Scientist: The target is an RNA 2',3'-cyclic phosphodiesterase from Nitrososphaerota: MRTFIAVDASVAGAIAKLQNEIMSAAGWSTRDIKPVETQNFHFTLIFLGEKSDSDVGRIKSKLAEVQFEPFTLTYTGVGAFPKPALARVVWVGVDQEGGQKLTALANDVIAKMGELGFSADKPFSPHMTLFRARSRPVQINNIAAKYLGRTFGSDLIERVHLKKSDLSPSGPIYSNIYTVEAKK

The starting minibinder is: MRLSRDEIRRILREYPGRFSEAVAAVADAARRGETSEPEEDVYDRLWSVLVEQYDGDEPMLFAQLYEDRAAQ

Predicted structure:
């Protein structure tokens, strides 16, 4: 099964409102840009790819060793990959303190998966995707400037999920296979 | 002969291993089929497939890791 480890966004309403504001301000249509669906807002800590049932059992056991205190993320700023002038991905960022805590959690998870022989493709980056350009990059320089320093709500991060991804004609369907709760 | 979108979908779905390795496999298959095709065109087709089928981090990972290669 195709698997990844993630934390979910619980302020989906505020983020969906931000998506709509950006669509309107940019004059985009869904022919040009694909917005991320509200139920799919998350931060992937590590993408694991295709794993056997045996590997999933090993992953669950290793994830059970993860311990973290709850922490707050505040959503702030809009940017793009690779860059605002040639955006393929448009994202919302997080505050510095919450971002450092999320990155520390991701690095702990990545290190634990590394003990099983599973590696991340890249270092963790605490950005949440809002949109993907469908075929051609878009320009977002004015949008990035407009939202500089703005905040879009906060989440309390209390859970890490092992998820599976099933592909359907309408896109991926995510299910939680295992959950680690924060220690208090 | 240029690598089709259906062949790209097949490689991405069936490749065992990390996403970056699946992307490399697509690039290698494209080179075997059409050596004169600009690599940027291969990555643009790959991008469109990723956007159709993925809401996860795969498109973001592609945009971060392979942006310079798409510019060739």
């Amino acid at each position: 099964m195709r698997t990844f480890i993630a934390v979910d966004a619980s302020v989906a309403g505020a983020i969906a409102k931000l998506q709509n504001e950006i669509m309107s301000a940019a004059g985009w249509s869904t022919r040009d840009i694909k917005p991320v669906e509200t139920q799919n807002f998350h931060f992937t800590l590590i993408f694991l790819g295709e794993k056997s049932d045996s590997d999933v059992g090993r992953i669950k056991s290793k994830l059970a060793e993860v311990q973290f205190e709850p922490f707050t993320l505040t959503y702030t700023g809009v940017g793009a990959f690779p860059k605002p002038a040639l955006a393929r991905v448009v994202w919302v960022g997080v505050d510095q303190e919450g971002g450092q805590k999320l990155t520390a959690l991701a690095n702990d998870v990545i290190a634990k998966m590394g003990e099983l022989g599973f590696s991340a493709d890249k270092p963790f980056s605490p950005h949440m995707t809002l949109f993907r350009a469908r075929s051609r990059p878009v320009q977002i320089n004015n949008i990035a400037a407009k939202y500089l320093g703005r905040t879009f709500g906060s989440d309390l991060i209390e859970r890490v999920h092992l998820k599976k991804s099933d592909l359907s004609p309408s896109g991926p369907i995510y299910s939680n296979i295992y959950t680690v709760e924060a220690k208090k | 002969m240029r690598l089709s979108r259906d062949e790209i979908r097949r490689i991405l779905r069936e490749y065992p291993g990390r996403f970056s390795e699946a992307v490399a496999a697509v690039a290698d298959a494209a080179r075997r089929g059409e050596t004169s095709e600009p690599e940027e065109d291969v990555y643009d087709r790959l991008w469109s497939v990723l956007v159709e089928q993925y809401d996860g981090d795969e498109p973001m990972l592609f945009a971060q890791l392979y942006e310079d290669r798409a510019a060739q």

Where does it sit?

Colleague: Across target strands bearing Arg2, Phe47, Phe81, Arg88, Val89 and Arg132, and loops bearing Asp121, Lys122 and Ser135. Every structure and binding outcome here is a model's prediction, not a measurement.

Scientist: Do S20N, Y54A, D55M and E67D improve recognition? Ser20 hydrogen-bonds to target Asp121, Tyr54 grazes Arg2, Asp55 salt-bridges Lys34 and Arg132, and Glu67 touches Pro82.

Colleague: No, predicted recognition worsens. The variant has no reliable placement, so its contacts can't explain why.

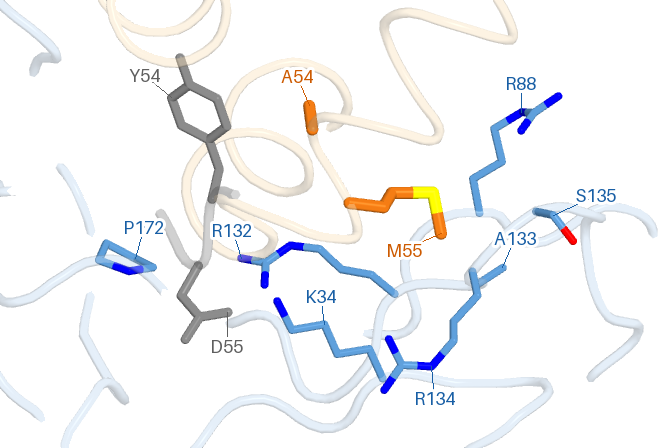
D55M and Y54A overlaid on the earlier pose near target Lys34, Arg132 and Pro172, with old side chains gray, new ones orange and target residues blue. Each close-up shows one of several predicted models, with close polar atoms joined by dashes; some don't hold up in repeat predictions, and the text doesn't count them.

Scientist: What's the likely effect of E34S, Q53E, Q64M and E67L? Glu34 has no stable contact, Gln53 brushes target Leu167 and Pro172, Gln64 meets Phe81 and Lys122, and Glu67 meets Pro82.

Colleague: Likely a gain in binding, so all four stay. Met64 keeps the same partners and Leu67 rests against target Arg88. Nonpolar side chains may suit this patch, though no mutation is tested alone.

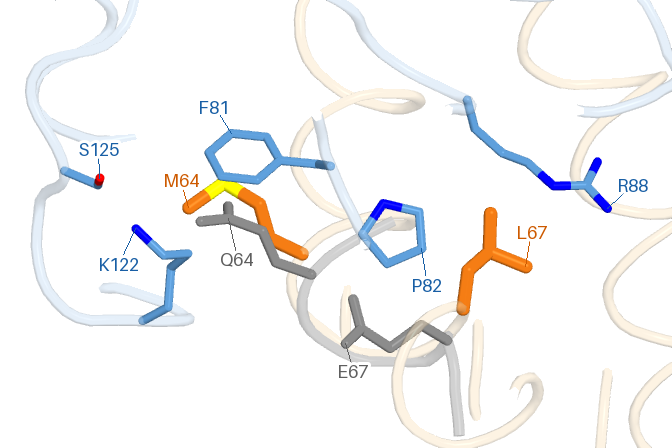
Q64M and E67L near target Phe81, Pro82, Arg88 and Lys122.

Scientist: Before I order S20R, Y43L and A63M, do they hurt binding? Ser20 hydrogen-bonds to target Asp121, Tyr43 makes no lasting contact, and Ala63 grazes Phe81 and Pro82.

Colleague: No, they're predicted to help greatly, and are carried forward. Arg20 salt-bridges target Asp121, Leu43 brushes Arg88, and Met63 reaches Phe81. Charge pairing and fuller packing may both contribute.

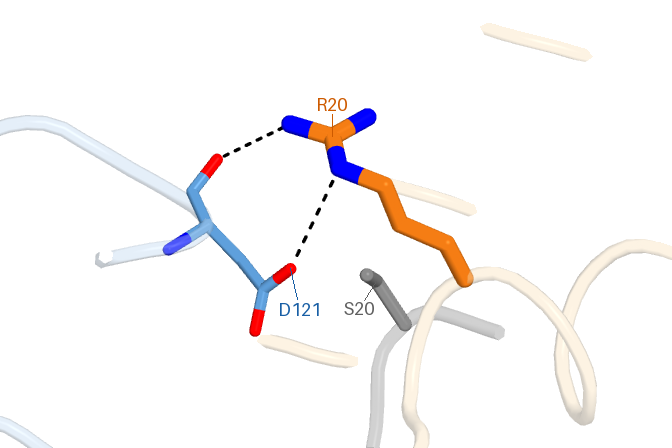
S20R beside target Asp121.

Scientist: Where does M60F land relative to the best design so far? Met60, in helix 4, nestles against target Phe81 and Val89.

Colleague: Far below it in predicted binding. Phe60 leaves both partners for target Arg132. A rigid ring probably can't fit where flexible methionine does.

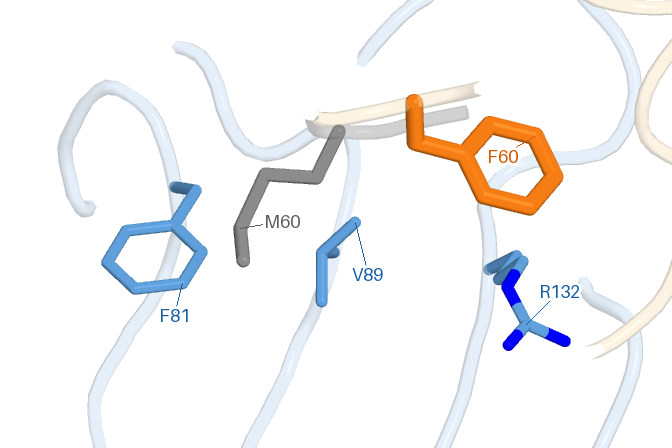
M60F with target Phe81, Val89 and Arg132.

Scientist: Does F19P improve recognition? Phe19, in helix 2, leans on target Phe47.

Colleague: Yes, predicted recognition improves, and this becomes the best design so far. Pro19 only skims target Asp121, so contacts don't explain the gain. Proline may steady the start of the helix.

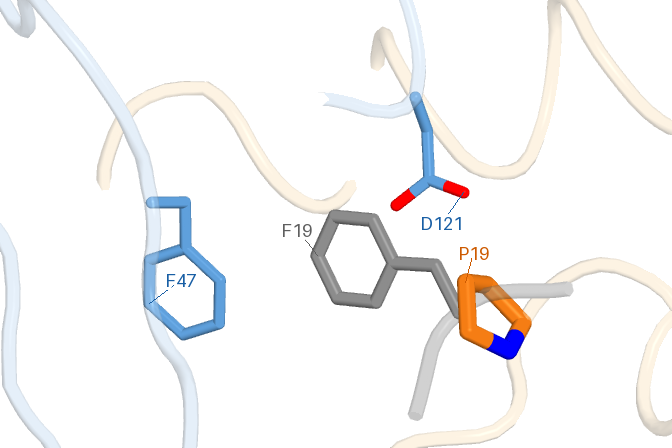
F19P near target Phe47 and Asp121.

Scientist: What should I expect from E58K? Glu58, in helix 4, salt-bridges target Arg2 and lies against Phe47.

Colleague: Likely a loss in binding. Lys58 still touches target Phe47 but puts positive charge beside Arg2, presumably turning attraction into repulsion.

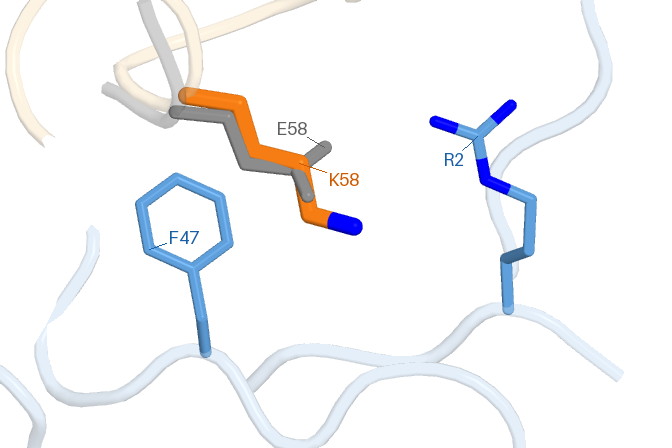
E58K beside target Arg2 and Phe47.

Scientist: Would D44Y, S48A, E58Y and L61Y hurt? Asp44 salt-bridges target Arg88, Ser48 touches Ser135, Glu58 pairs with Arg2, and Leu61 lies along Asp121 and Lys122.

Colleague: Yes, predicted binding suffers badly. Tyr44 hydrogen-bonds to target Arg136 and Tyr61 to Asp121's backbone, while Ala48 slips off Ser135. Tyr58 keeps Phe47, but the salt bridges to Arg88 and Arg2 disappear, which may outweigh the new bonds.

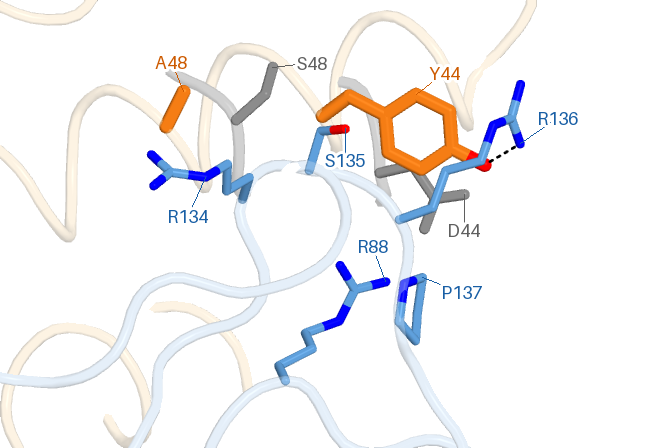
D44Y and S48A near target Arg88, Ser135 and Arg136.

Scientist: Where do P19K, L43G, D55P and M63F land? Pro19 skims target Asp121, Leu43 brushes Arg88, Asp55 now hydrogen-bonds to Ser165 and touches Pro172, and Met63 contacts Phe81 and Arg88.

Colleague: Below the best design so far, in the predictions. Lys19 salt-bridges target Asp121, Gly43 makes no stable contact, Pro55 meets Phe4, Phe47 and Tyr174, and Phe63 keeps only Arg88. The binder shifts and its Glu58 loses target Arg2, so the new contacts may cost established ones.

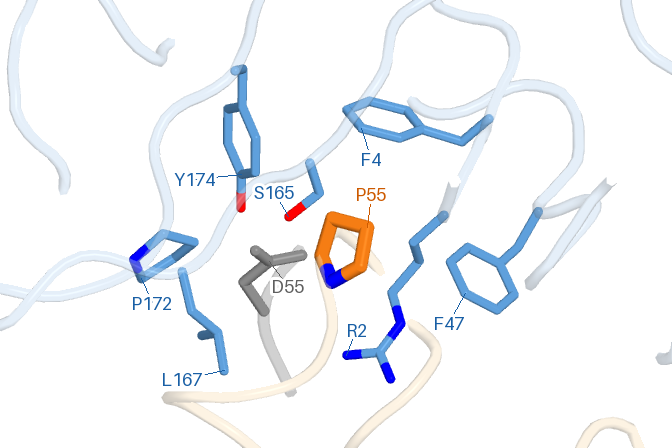
D55P among target Phe4, Phe47, Ser165 and Tyr174.

Scientist: Do W47Q, Y54E, D55W and M64W improve recognition? Trp47 rests on target Arg88, Val89 and Ser135 and hydrogen-bonds to Ala133's backbone. Tyr54 grazes Arg2, Asp55 holds Ser165, and Met64 meets Phe81 and Lys122.

Colleague: No, predicted recognition worsens sharply. The binder moves: Gln47 makes backbone hydrogen bonds but loses target Val89, Glu54 pairs with Lys34, Trp55 hardly engages, and Trp64 meets Pro82 instead. Lost nonpolar packing is one plausible cause.

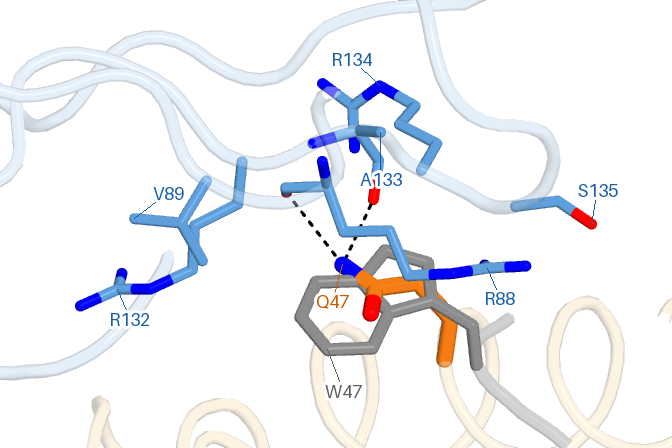
W47Q with target Arg88, Val89, Ala133 and Ser135.

Scientist: What's the likely effect of S4T? Ser4 sits in a loop without steady target contact.

Colleague: Likely no real change in binding. Thr4 also stays clear of the target, so Ser4 remains.

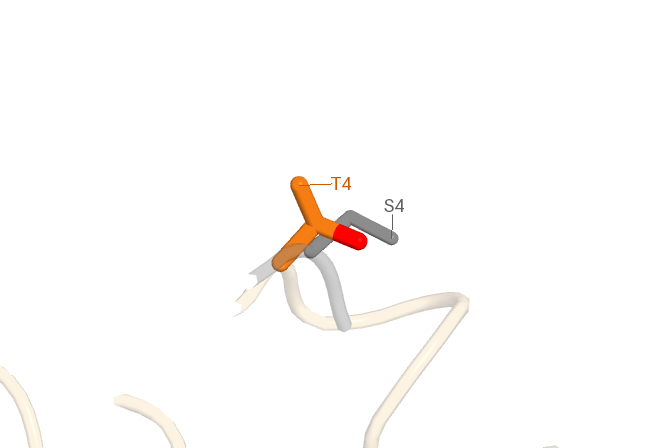
S4T, with no target residue close enough to draw.

Scientist: Before I order D44R, G56E and M60L, is there a penalty? Asp44 pairs with target Arg88, Gly56's backbone hydrogen-bonds to Arg132, and Met60 contacts Phe81 and Val89.

Colleague: Yes, a large predicted loss in binding. Glu56 adds hydrogen bonds to target His42, Thr44 and Tyr174. But Arg44 gives up the salt bridge and sits near positive Arg136, while Leu60 misses Val89. Any of the mutations could contribute.

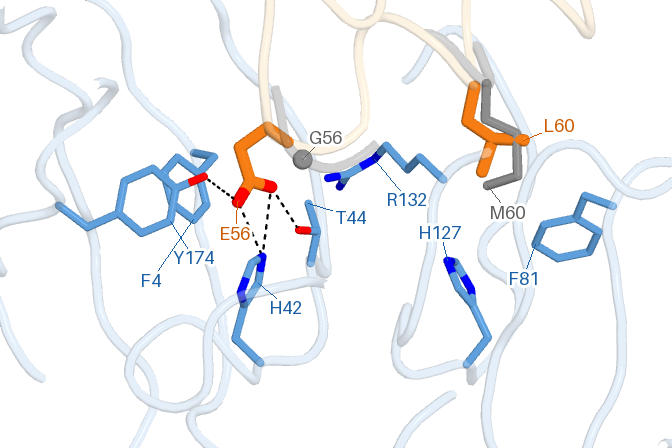
G56E and M60L near target His42, Thr44, Phe81 and Tyr174.

Scientist: Where does W47R land? Trp47, in helix 3, covers target Arg88, Val89 and Ser135 and bonds to Ala133's backbone.

Colleague: Far below the best design so far in predicted binding, with no trustworthy pose. Arginine probably can't replace the broad indole ring, and its charge may suit this basic patch poorly.

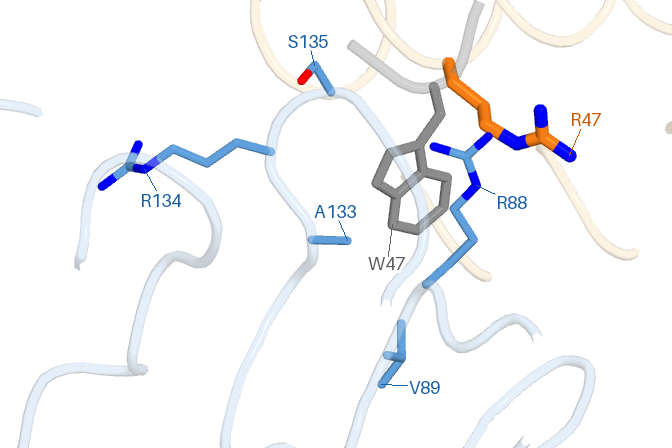
W47R near target Arg88, Val89, Ala133 and Ser135.

Scientist: Do L43P, E58D and M63A improve recognition? Leu43 brushes target Arg88, Glu58 engages Arg2 and Phe47, and Met63 meets Phe81 and Arg88.

Colleague: No, predicted recognition worsens. Pro43 and Asp58 keep those contacts, but Ala63 has none that persist. The pose shifts, and binder Met60 also leaves target Phe81. Thinner packing there, or proline straining helix 3, could be responsible.

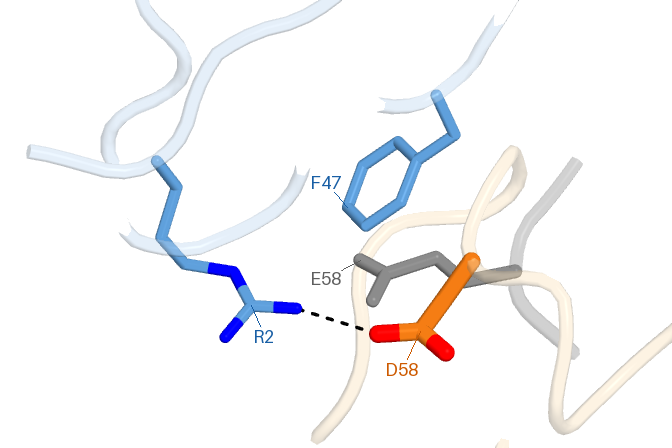
E58D beside target Arg2 and Phe47.

Scientist: What would V23A, L43A and R69E do? Only Leu43 reaches the target, lightly, at Arg88.

Colleague: Likely weaken binding. The mutated positions' contacts hardly change, yet binder Met63 and Met64 both lose target Phe81. The effect may be indirect, through how the helices pack together.

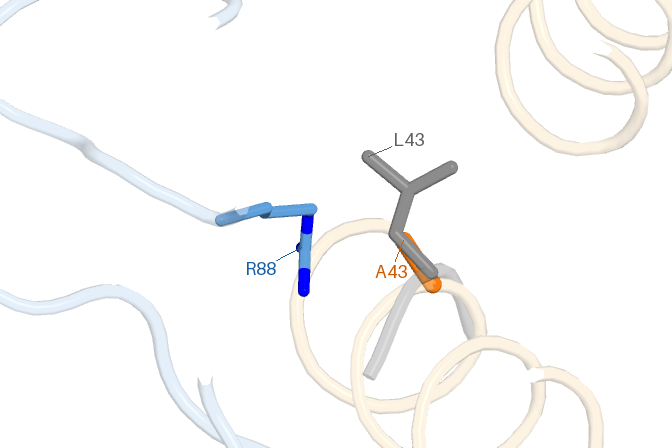
L43A near target Arg88.

Scientist: Would I11V, A30L, S36A and Y54L hurt? Tyr54 grazes target Arg2, and the others have no stable contact.

Colleague: No, they're essentially neutral for predicted binding, and aren't kept. Leu54 still grazes target Arg2 and the rest stay clear, though binder Met63 loses target Arg88. These peripheral positions seem to tolerate such swaps.

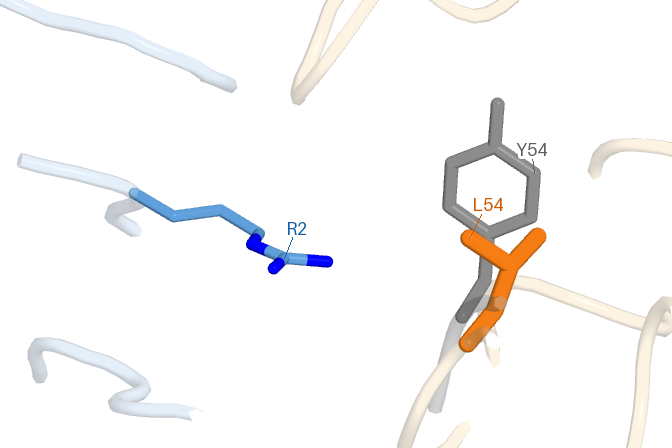
Y54L near target Arg2.

Scientist: Where do D44T, D55Q, L61R and M63W land? Asp44 pairs with target Arg88, Asp55 holds Ser165 and Pro172, Leu61 meets Asp121 and Lys122, and Met63 touches Phe81 and Arg88.

Colleague: Far below the best design so far in predicted binding. Arg61 gains a salt bridge to target Asp121, but Thr44 only hydrogen-bonds to Arg88, Gln55 loses Ser165, and both Trp63 and Met64 miss Phe81. Those losses plausibly dominate.

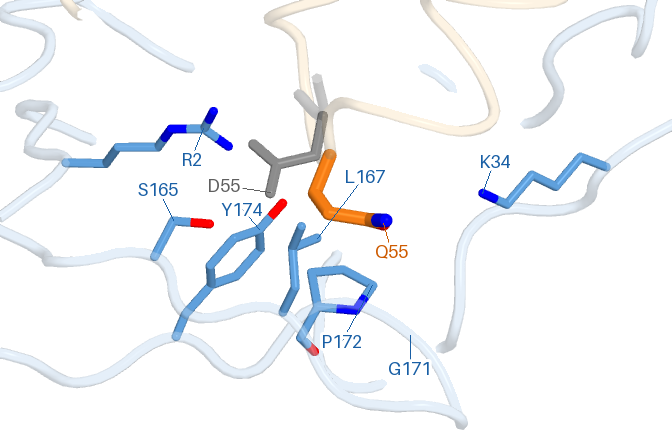
D55Q near target Ser165 and Pro172.

Scientist: Which design comes out best overall?

Colleague: The one carrying F19P, S20R, E34S, Y43L, Q53E, A63M, Q64M and E67L. It is predicted to bind far better than the start, with a confidently modelled interface: MRLSRDEIRRILREYPGRPREAVAAVADAARRGSTSEPEEDVLDRLWSVLVEEYDGDEPMLFMMLYLDRAAQ

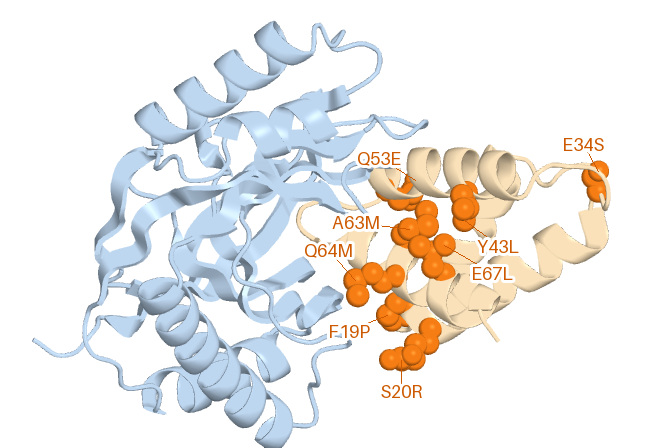
The final complex, with the target pale blue, the binder pale orange and side chains that differ from the start as orange spheres.

Scientist: So what does this target want from a binder?

Colleague: The predictions favor nonpolar packing flanked by acidic side chains. Binder Trp47 supplies a broad ring against target Arg88 and Val89, plus a hydrogen bond to Ala133's backbone. Flexible methionines at binder positions 60, 63 and 64 gather around target Phe81, with Leu61 along Asp121 and Lys122. Binder Glu58 pairs with target Arg2, and Asp44 with Arg88. In the binder's loop, Asp55 hydrogen-bonds to target Ser165 and Gly56's backbone to Arg132.

Single mutations support Pro19, Trp47, Glu58 and Met60; the other preferences rest on grouped changes and are less certain. The predictions argue against positive charge facing the target's arginines, aromatic rings replacing those methionines, trimming Leu43, and trading established contacts for extra polar bonds.